The starting design is a 122-residue nanobody modelled against the chaperone NapD from Marinobacterium. Every structure and effect described here is a computed prediction, not a measurement.

Target: MDERLHIASLIVYLRTRHLAGFRRWVTGFGNLEIAMESPEGKLVLVAELPSHGAINALLEQLQERPGVLNAVLVYHEELDASRCEEPLPQPATATDVVRIAGES

Starting binder: QVQLQESGGGLVQAGGSLRLSCAVSGSLFRFRIYDWYRQAPGKQRELVASLLPLGSTLYADSVKGRFTITRDNAKNTVYLQMNSLKPEDTAVYYCHAGNIFAGLGLGDGEYWGQGTQVTVSS

Co-folded model of the target and the binder:
């Protein structure tokens, strides 16, 4: 397999007094964003990374951030051009994504 | 619900250009994987291009350098710019949205549009 991309979603639990500093730190990445956050310090992050090793390094960096209580990988997919040969997936019934985001 | 509506297909001469649009309804537009697939008569549906949430792209070798996938977050629309079209690009083109939040127990969803026909005459 040639060049690969990894898309990941992570949950970070953070002491709320560290939110502002954490947001600033995240802006230093071109490949990491906060997708959702709660007032109590639960954040969902999205990352695009070149390898499994980069995912592991990100998790370690997150764990070392001031106020981070835990960082957990909750979604991961490796993508490359070989996807062009995959069988067509069966279309899913439409699902309201707003309901998905609001159900947590 | 998320709904995908393709438009912009049509007839074009070889060497020409078309821009396909995929209008996306629903939330979290910015944080989805978007794909364009195509299916020619008698062939399996094949992936043409992917756009990841933070901007990374992938292209099938057959379209690299000719096709560009982009999005407009203000309009909740994904585009496929197709340049230097060839008769072998003739197909129905489908927009597809993937789900990156499955690990949260949120939704089961990938979503497909109904397709738009592209016909490239020689």
């Amino acid at each position: 397999m040639d060049e690969r991309l990894h898309i990941a979603s992570l949950i970070v639990y953070l002491r709320t007094r560290h939110l502002a500093g954490f947001r600033r730190w995240v802006t230093g990445f071109g490949n990491l964003e906060i997708a959702m956050e709660s007032p109590e310090g639960k954040l969902v992050l999205v990352a695009e990374l070149p390898s499994h090793g980069a995912i592991n390094a990100l998790l370690e960096q997150l764990q070392e951030r001031p106020g981070v209580l835990n960082a957990v990988l909750v979604y991961h997919e490796e993508l490359d051009a070989s996807r062009c040969e995959e069988p067509l997936p069966q279309p899913a019934t439409a699902t309201d994504v707003v309901r998905i985001a609001g159900e947590s | 619900q998320v709904q995908l509506q393709e438009s912009g297909g049509g007839l074009v001469q070889a060497g020409g250009s078309l821009r396909l649009s995929c209008a996306v309804s629903g939330s979290l537009f910015r944080f989805r994987i978007y794909d364009w697939y195509r299916q020619a008569p008698g062939k399996q549906r094949e992936l043409v291009a992917s756009l990841l949430p933070l901007g990374s792209t992938l292209y099938a070798d057959s379209v690299k350098g000719r096709f560009t996938i982009t999005r407009d977050n203000a309009k909740n629309t994904v585009y496929l710019q197709m340049n230097s079209l060839k008769p072998e690009d003739t197909a129905v083109y489908y927009c597809h949205a993937g789900n990156i939040f499955a690990g949260l127990g949120l939704g089961d969803g990938e979503y497909w549009g109904q397709g738009t026909q592209v016909t490239v005459s020689s």

Numbering is sequential along each chain, not by an antibody scheme. The binder lies across the target's strands. In CDR1, F31 rests on target A35 and V46, and R30 pairs with target E33. CDR2 covers target L5, I7, V46 and L79 and hydrogen bonds to E48. In CDR3, I100 makes a backbone hydrogen bond to target S9, while F101 and L104 cover a nonpolar patch around target V44. The framework meets the target's loop from R83 to P91.

## Mutant 1

The mutation is G to F at position 103, in CDR3, where the glycine only grazes target V74. Relative to the running best, it seems to leave predicted complex formation unaffected. F103 lies against target S9, V74 and Y75, but binder L104 loses target I11 and V74, so the ring probably just trades one set of contacts for another.

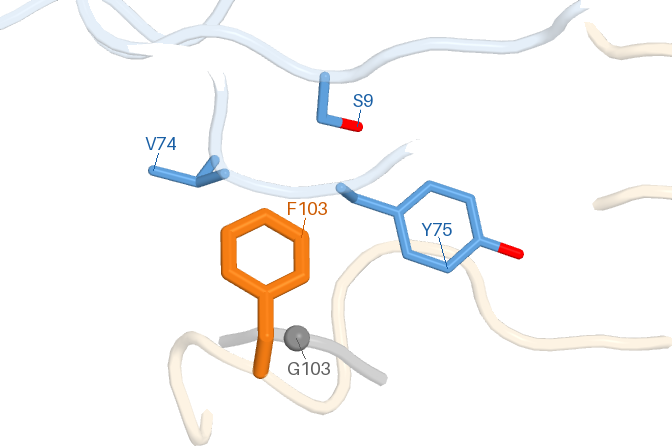
G to F at position 103 beside target S9, V74 and Y75, with the old side chain gray, the new one orange and target residues blue. Dashes in these pictures mark polar contacts in a single prediction; the text counts only contacts that most of the models share.

## Mutant 2

The binder is altered by L to S at position 52, a CDR2 leucine that sits against target L5, E48 and L79. Its predicted grip stays about as it was. S52 hydrogen bonds to target E48, and in a shifted pose binder S50 reaches target L79, while S56 loses its backbone bond to E48. The gains may offset the lost leucine packing.

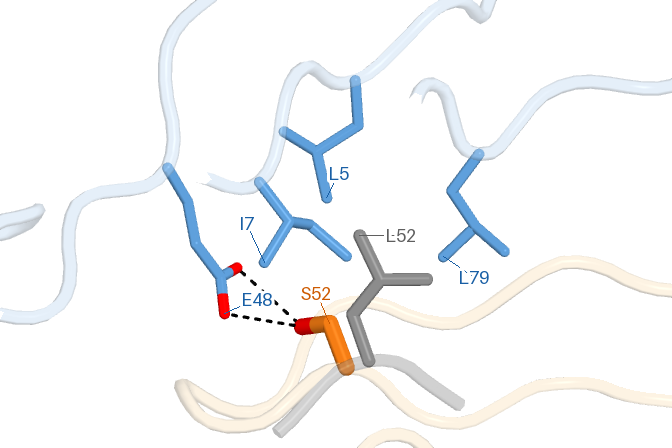
L to S at position 52, with target L5, I7, E48 and L79.

## Mutant 3

Next is F to A at position 31, whose ring rests on target A35 and V46. Against the running best, this mutant is predicted to bind far more weakly. No reliable pose emerges, so its contacts cannot be read. A methyl group presumably cannot cover the nonpolar surface that the ring did.

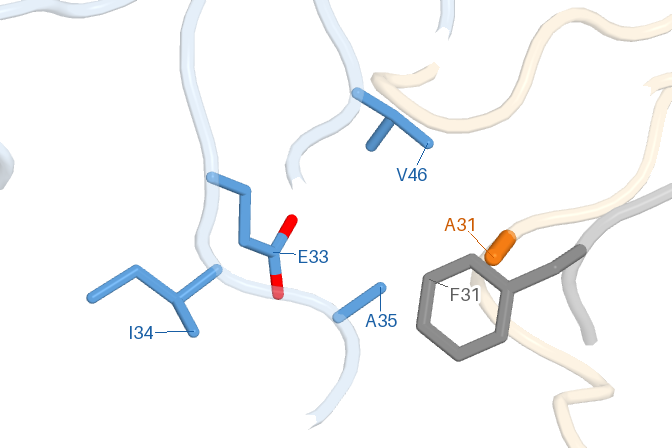
F to A at position 31, with target E33, I34, A35 and V46.

## Mutant 4

G to E at position 103 puts an acid where the glycine brushes target V74. Placed in the running best, it leaves predicted binding about where it was. The pose moves, and E103 contacts V74 while binder L104 lets go of it. As with phenylalanine, this looks like an exchange with no net gain.

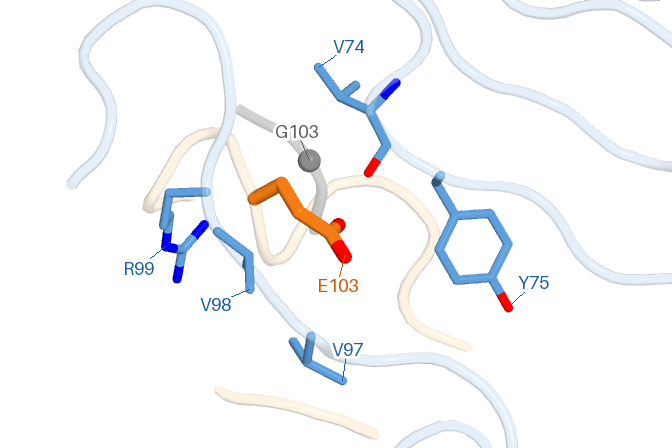
G to E at position 103, with target V74 and Y75 and the old binder laid onto the new pose.

## Mutant 5

Y to F at position 111 removes the hydroxyl from a CDR3 residue with no lasting target contact. Modelling suggests that the binder retains its affinity. F111 also stays clear of the target, although a shift in pose brings framework Q44 against target P87. The hydroxyl appears dispensable.

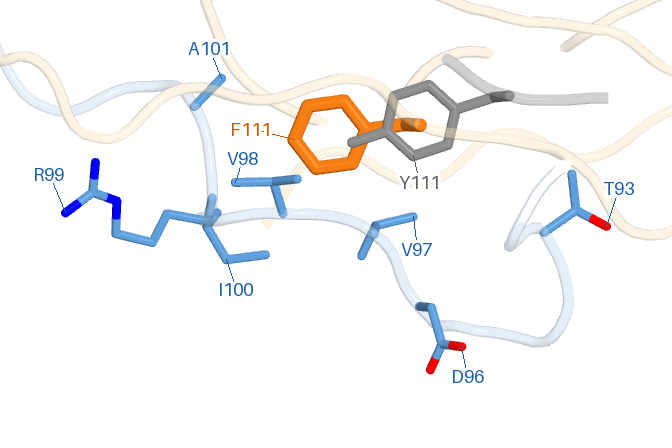
Y to F at position 111, with target T93 and D96 through A101.

## Mutant 6

Y to H at position 111 gives the same unengaged site a smaller, more polar ring. It seems to make little difference to predicted complex formation. H111 finds no steady partner. As the pose adjusts, binder L52 gains target I7 and binder D35 loses its salt bridge to target R83, which hints that this bridge matters little.

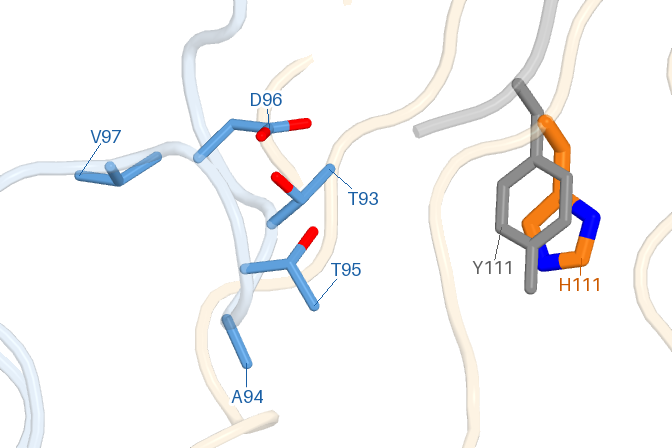
Y to H at position 111, with target T93 through V97.

## Mutant 7

The binder is altered by G to K at position 98, a CDR3 glycine that makes no stable contact. Its predicted grip tightens, and this mutant becomes the running best. K98 lies along target E77 and forms a salt bridge with it, the likely source of the gain. The pose also shifts: binder D35 and L47 leave target R83, and binder D61 makes a backbone hydrogen bond to target E85, bringing like charges close.

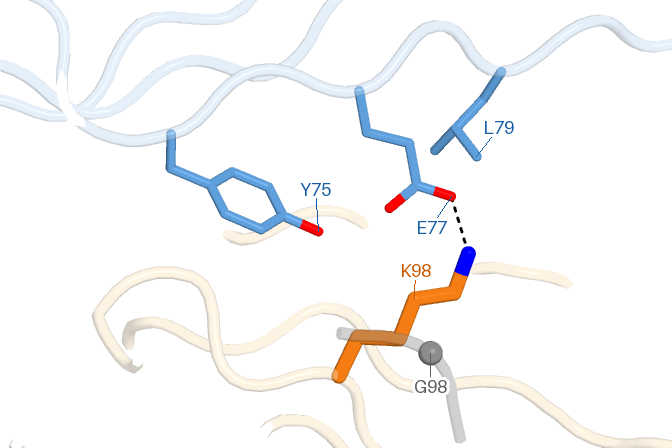
G to K at position 98, with target Y75, E77 and L79.

## Mutant 8

This mutant combines F to H at position 31, L to F at position 54 and S to A at position 56. F31 now touches target E33, A35 and V46. L54 nestles among target N31 to E33 and V46 to E48, with a backbone hydrogen bond to E48, while S56 touches target L5 and bonds to E48 as well.

The mutant is predicted to bind more weakly than the running best. H31 and F54 keep the same neighbours, but the hydrogen bonds from positions 54 and 56 to E48 disappear. That loss is a plausible cause, as is the more polar ring at 31, and the effects cannot be separated.

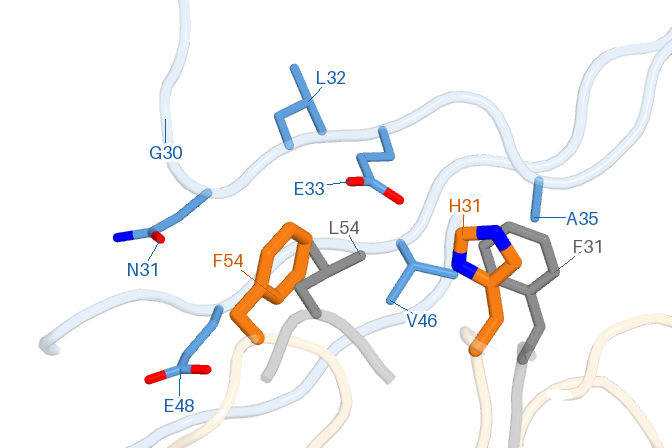
L to F at position 54 and F to H at position 31, with target N31, L32, E33, A35, V46 and E48.

## Mutant 9

P to L at position 53 replaces the CDR2 proline that sits on target I7 and V46. It shifts predicted binding very unfavorably, and no dependable pose is found. Proline is compact and restricts the backbone, so leucine may crowd the site or relax the loop's shape.

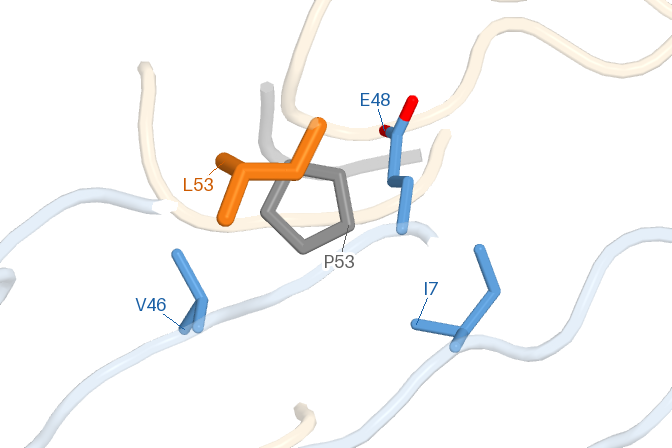
P to L at position 53, with target I7, V46 and E48.

## Mutant 10

F to W at position 31 enlarges the ring that meets target E33, A35 and V46. Modelling suggests a large gain in affinity, and this mutant becomes the running best. W31 rests on A35 and V46, and the pose shift separates binder D61 from target E85. The tryptophan gains no new partner, so contacts alone do not explain the size of the gain. Fuller coverage of the nonpolar patch and relief of charge repulsion are both possible.

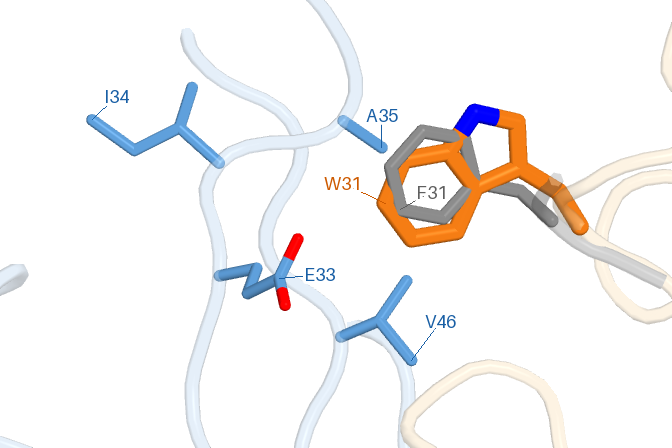
F to W at position 31, with target E33, I34, A35 and V46.

## Mutant 11

The mutations are R to L at position 32 in CDR1, S to H at position 50 in CDR2, and G to P at position 103. None of the old residues holds a steady target contact in the running best. Together they seem to favor predicted complex formation, and all three are carried forward.

H50 meets target L79, P103 meets target V74 and Y75, and binder L32 stays off the target. Binder I100 adds packing against target S9, while S56 leaves target L5. New packing or a stiffer CDR3 could account for the gain, but no single mutation can be credited.

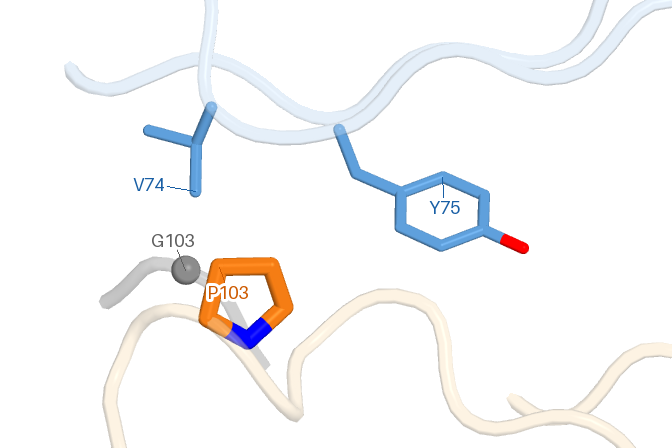
G to P at position 103, with target V74 and Y75.

## Mutant 12

The binder is altered by W to F at position 31, K to G at position 98 and L to I at position 104. W31 covers target E33, A35 and V46, K98 pairs with target E77, and L104 touches target I11, V44 and V74. The predicted grip loosens.

F31 keeps the same partners, but G98 has none and I104 retains only V44. Undoing two earlier gains is probably enough to explain the decline, so the isoleucine's share is unknown.

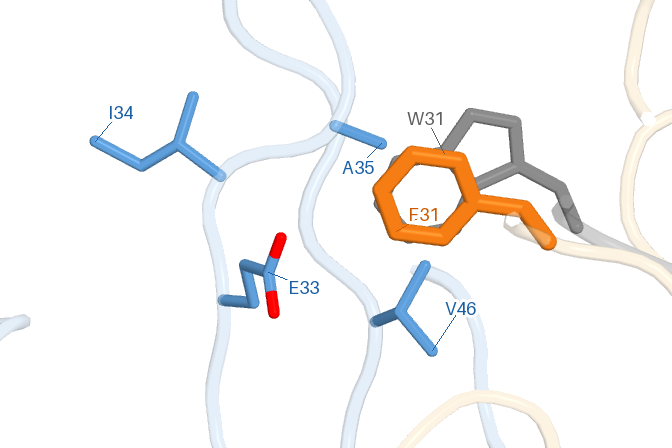
W to F at position 31, with target E33, I34, A35 and V46.

## Mutant 13

Next is P to I at position 53, where the proline now touches target I7. This mutant is predicted to bind far more weakly than the running best. I53 keeps I7, adds target V46 and makes a backbone hydrogen bond to target E48. However, binder I100 and F101 both lose target S9, including the backbone bond from I100. As with leucine, a bulkier residue in place of proline may disturb the fit, here at the expense of CDR3.

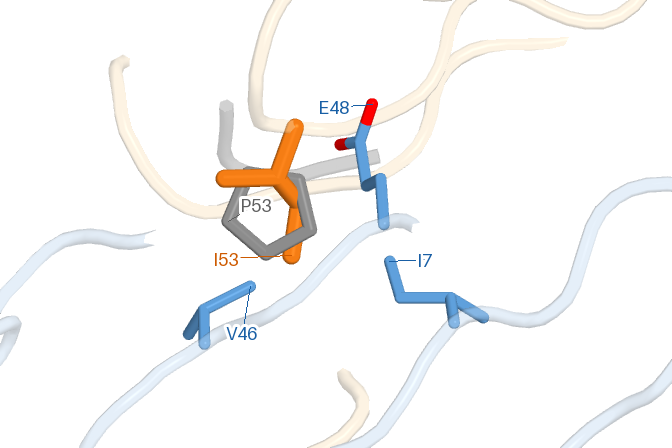
P to I at position 53, with target I7, V46 and E48.

## Mutant 14

This mutant carries W to L at position 31, F to L at position 101 and P to V at position 103. W31 lies on target E33, A35 and V46, F101 spans target S9, A35, M36, V44 and V46, and P103 touches target V74 and Y75. The combination shifts predicted binding unfavorably.

In the altered pose, L31 only skims A35, L101 has just a light touch on S9, M36 and V44, and V103 keeps only V74. The leucines seem too small to replace the aromatic rings, though the loss cannot be assigned to one position.

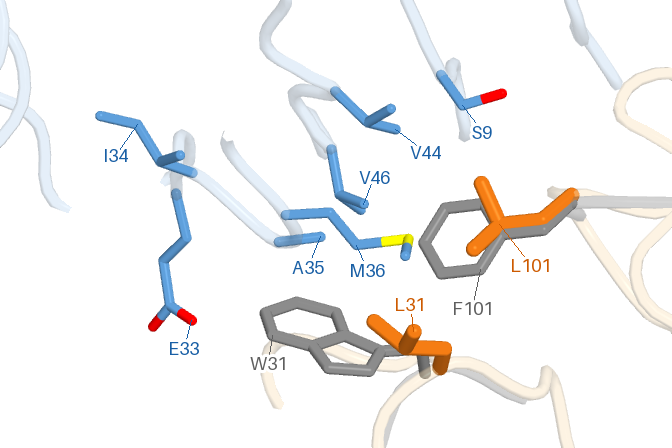
F to L at position 101 and W to L at position 31, with target S9, E33, A35, M36, V44 and V46.

## Mutant 15

W to A at position 31 removes the indole from target E33, A35 and V46. Modelling suggests a large loss of affinity. A31 no longer reaches the target, the pose moves, and framework W112 loses target L88. This agrees with the earlier alanine mutant and points to a need for bulk here.

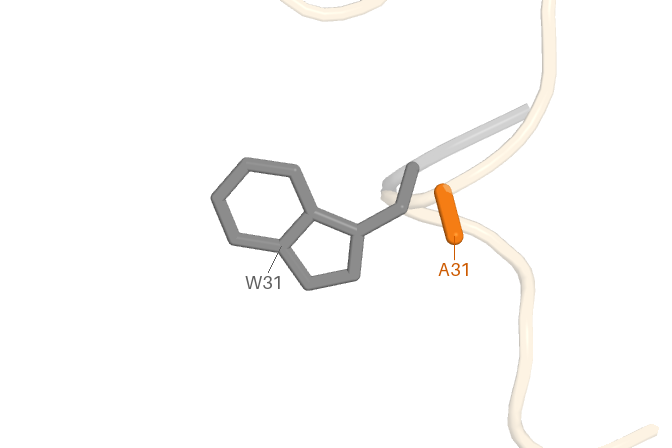
W to A at position 31, with the old binder laid onto the new pose and no target residue near enough to draw.

## Mutant 16

D to H at position 108 changes a CDR3 residue with no persistent target contact. Relative to the running best, predicted complex formation seems unaffected. H108 is no more engaged than the aspartate, which probably explains why removing the charge does so little.

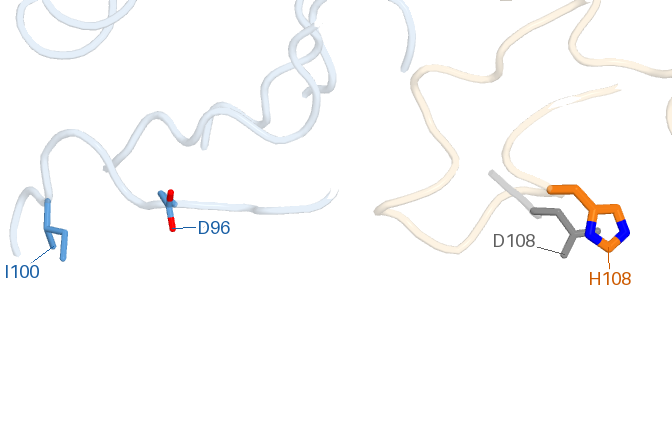
D to H at position 108, with target D96 and I100.

## The final design and what NapD favors

The best design overall is mutant 11, which has W31, L32, H50, K98 and P103 in place of the starting residues. It is predicted to bind far better than the start, with a confidently modelled interface.

Final binder: QVQLQESGGGLVQAGGSLRLSCAVSGSLFRWLIYDWYRQAPGKQRELVAHLLPLGSTLYADSVKGRFTITRDNAKNTVYLQMNSLKPEDTAVYYCHAKNIFAPLGLGDGEYWGQGTQVTVSS

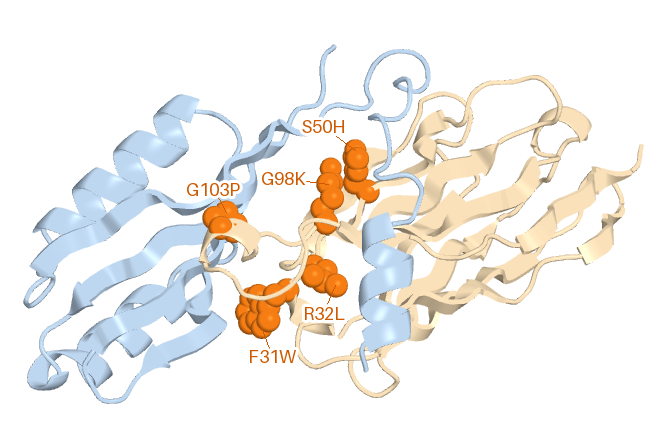
The final complex, with the target pale blue, the binder pale orange and side chains that differ from the start as orange spheres.

The predictions favor a large aromatic at binder position 31 over target A35 and V46, with tryptophan the best of those tried. They also favor proline at 53 against target I7, and lysine at 98 opposite target E77. Binder F101 and L104 covering the patch around target V44, and L54 and S56 bonding to target E48, look worth keeping, though they were changed only in combinations. The backbone bond from binder I100 to target S9 may also matter. L32, H50 and P103 are supported only as a group.

Binder positions 108 and 111 tolerate the substitutions tried, as does 52, and phenylalanine or glutamate at 103 brings no net gain. The predictions argue most strongly against alanine at 31 and against leucine or isoleucine at 53, even when the replacement makes extra contacts of its own.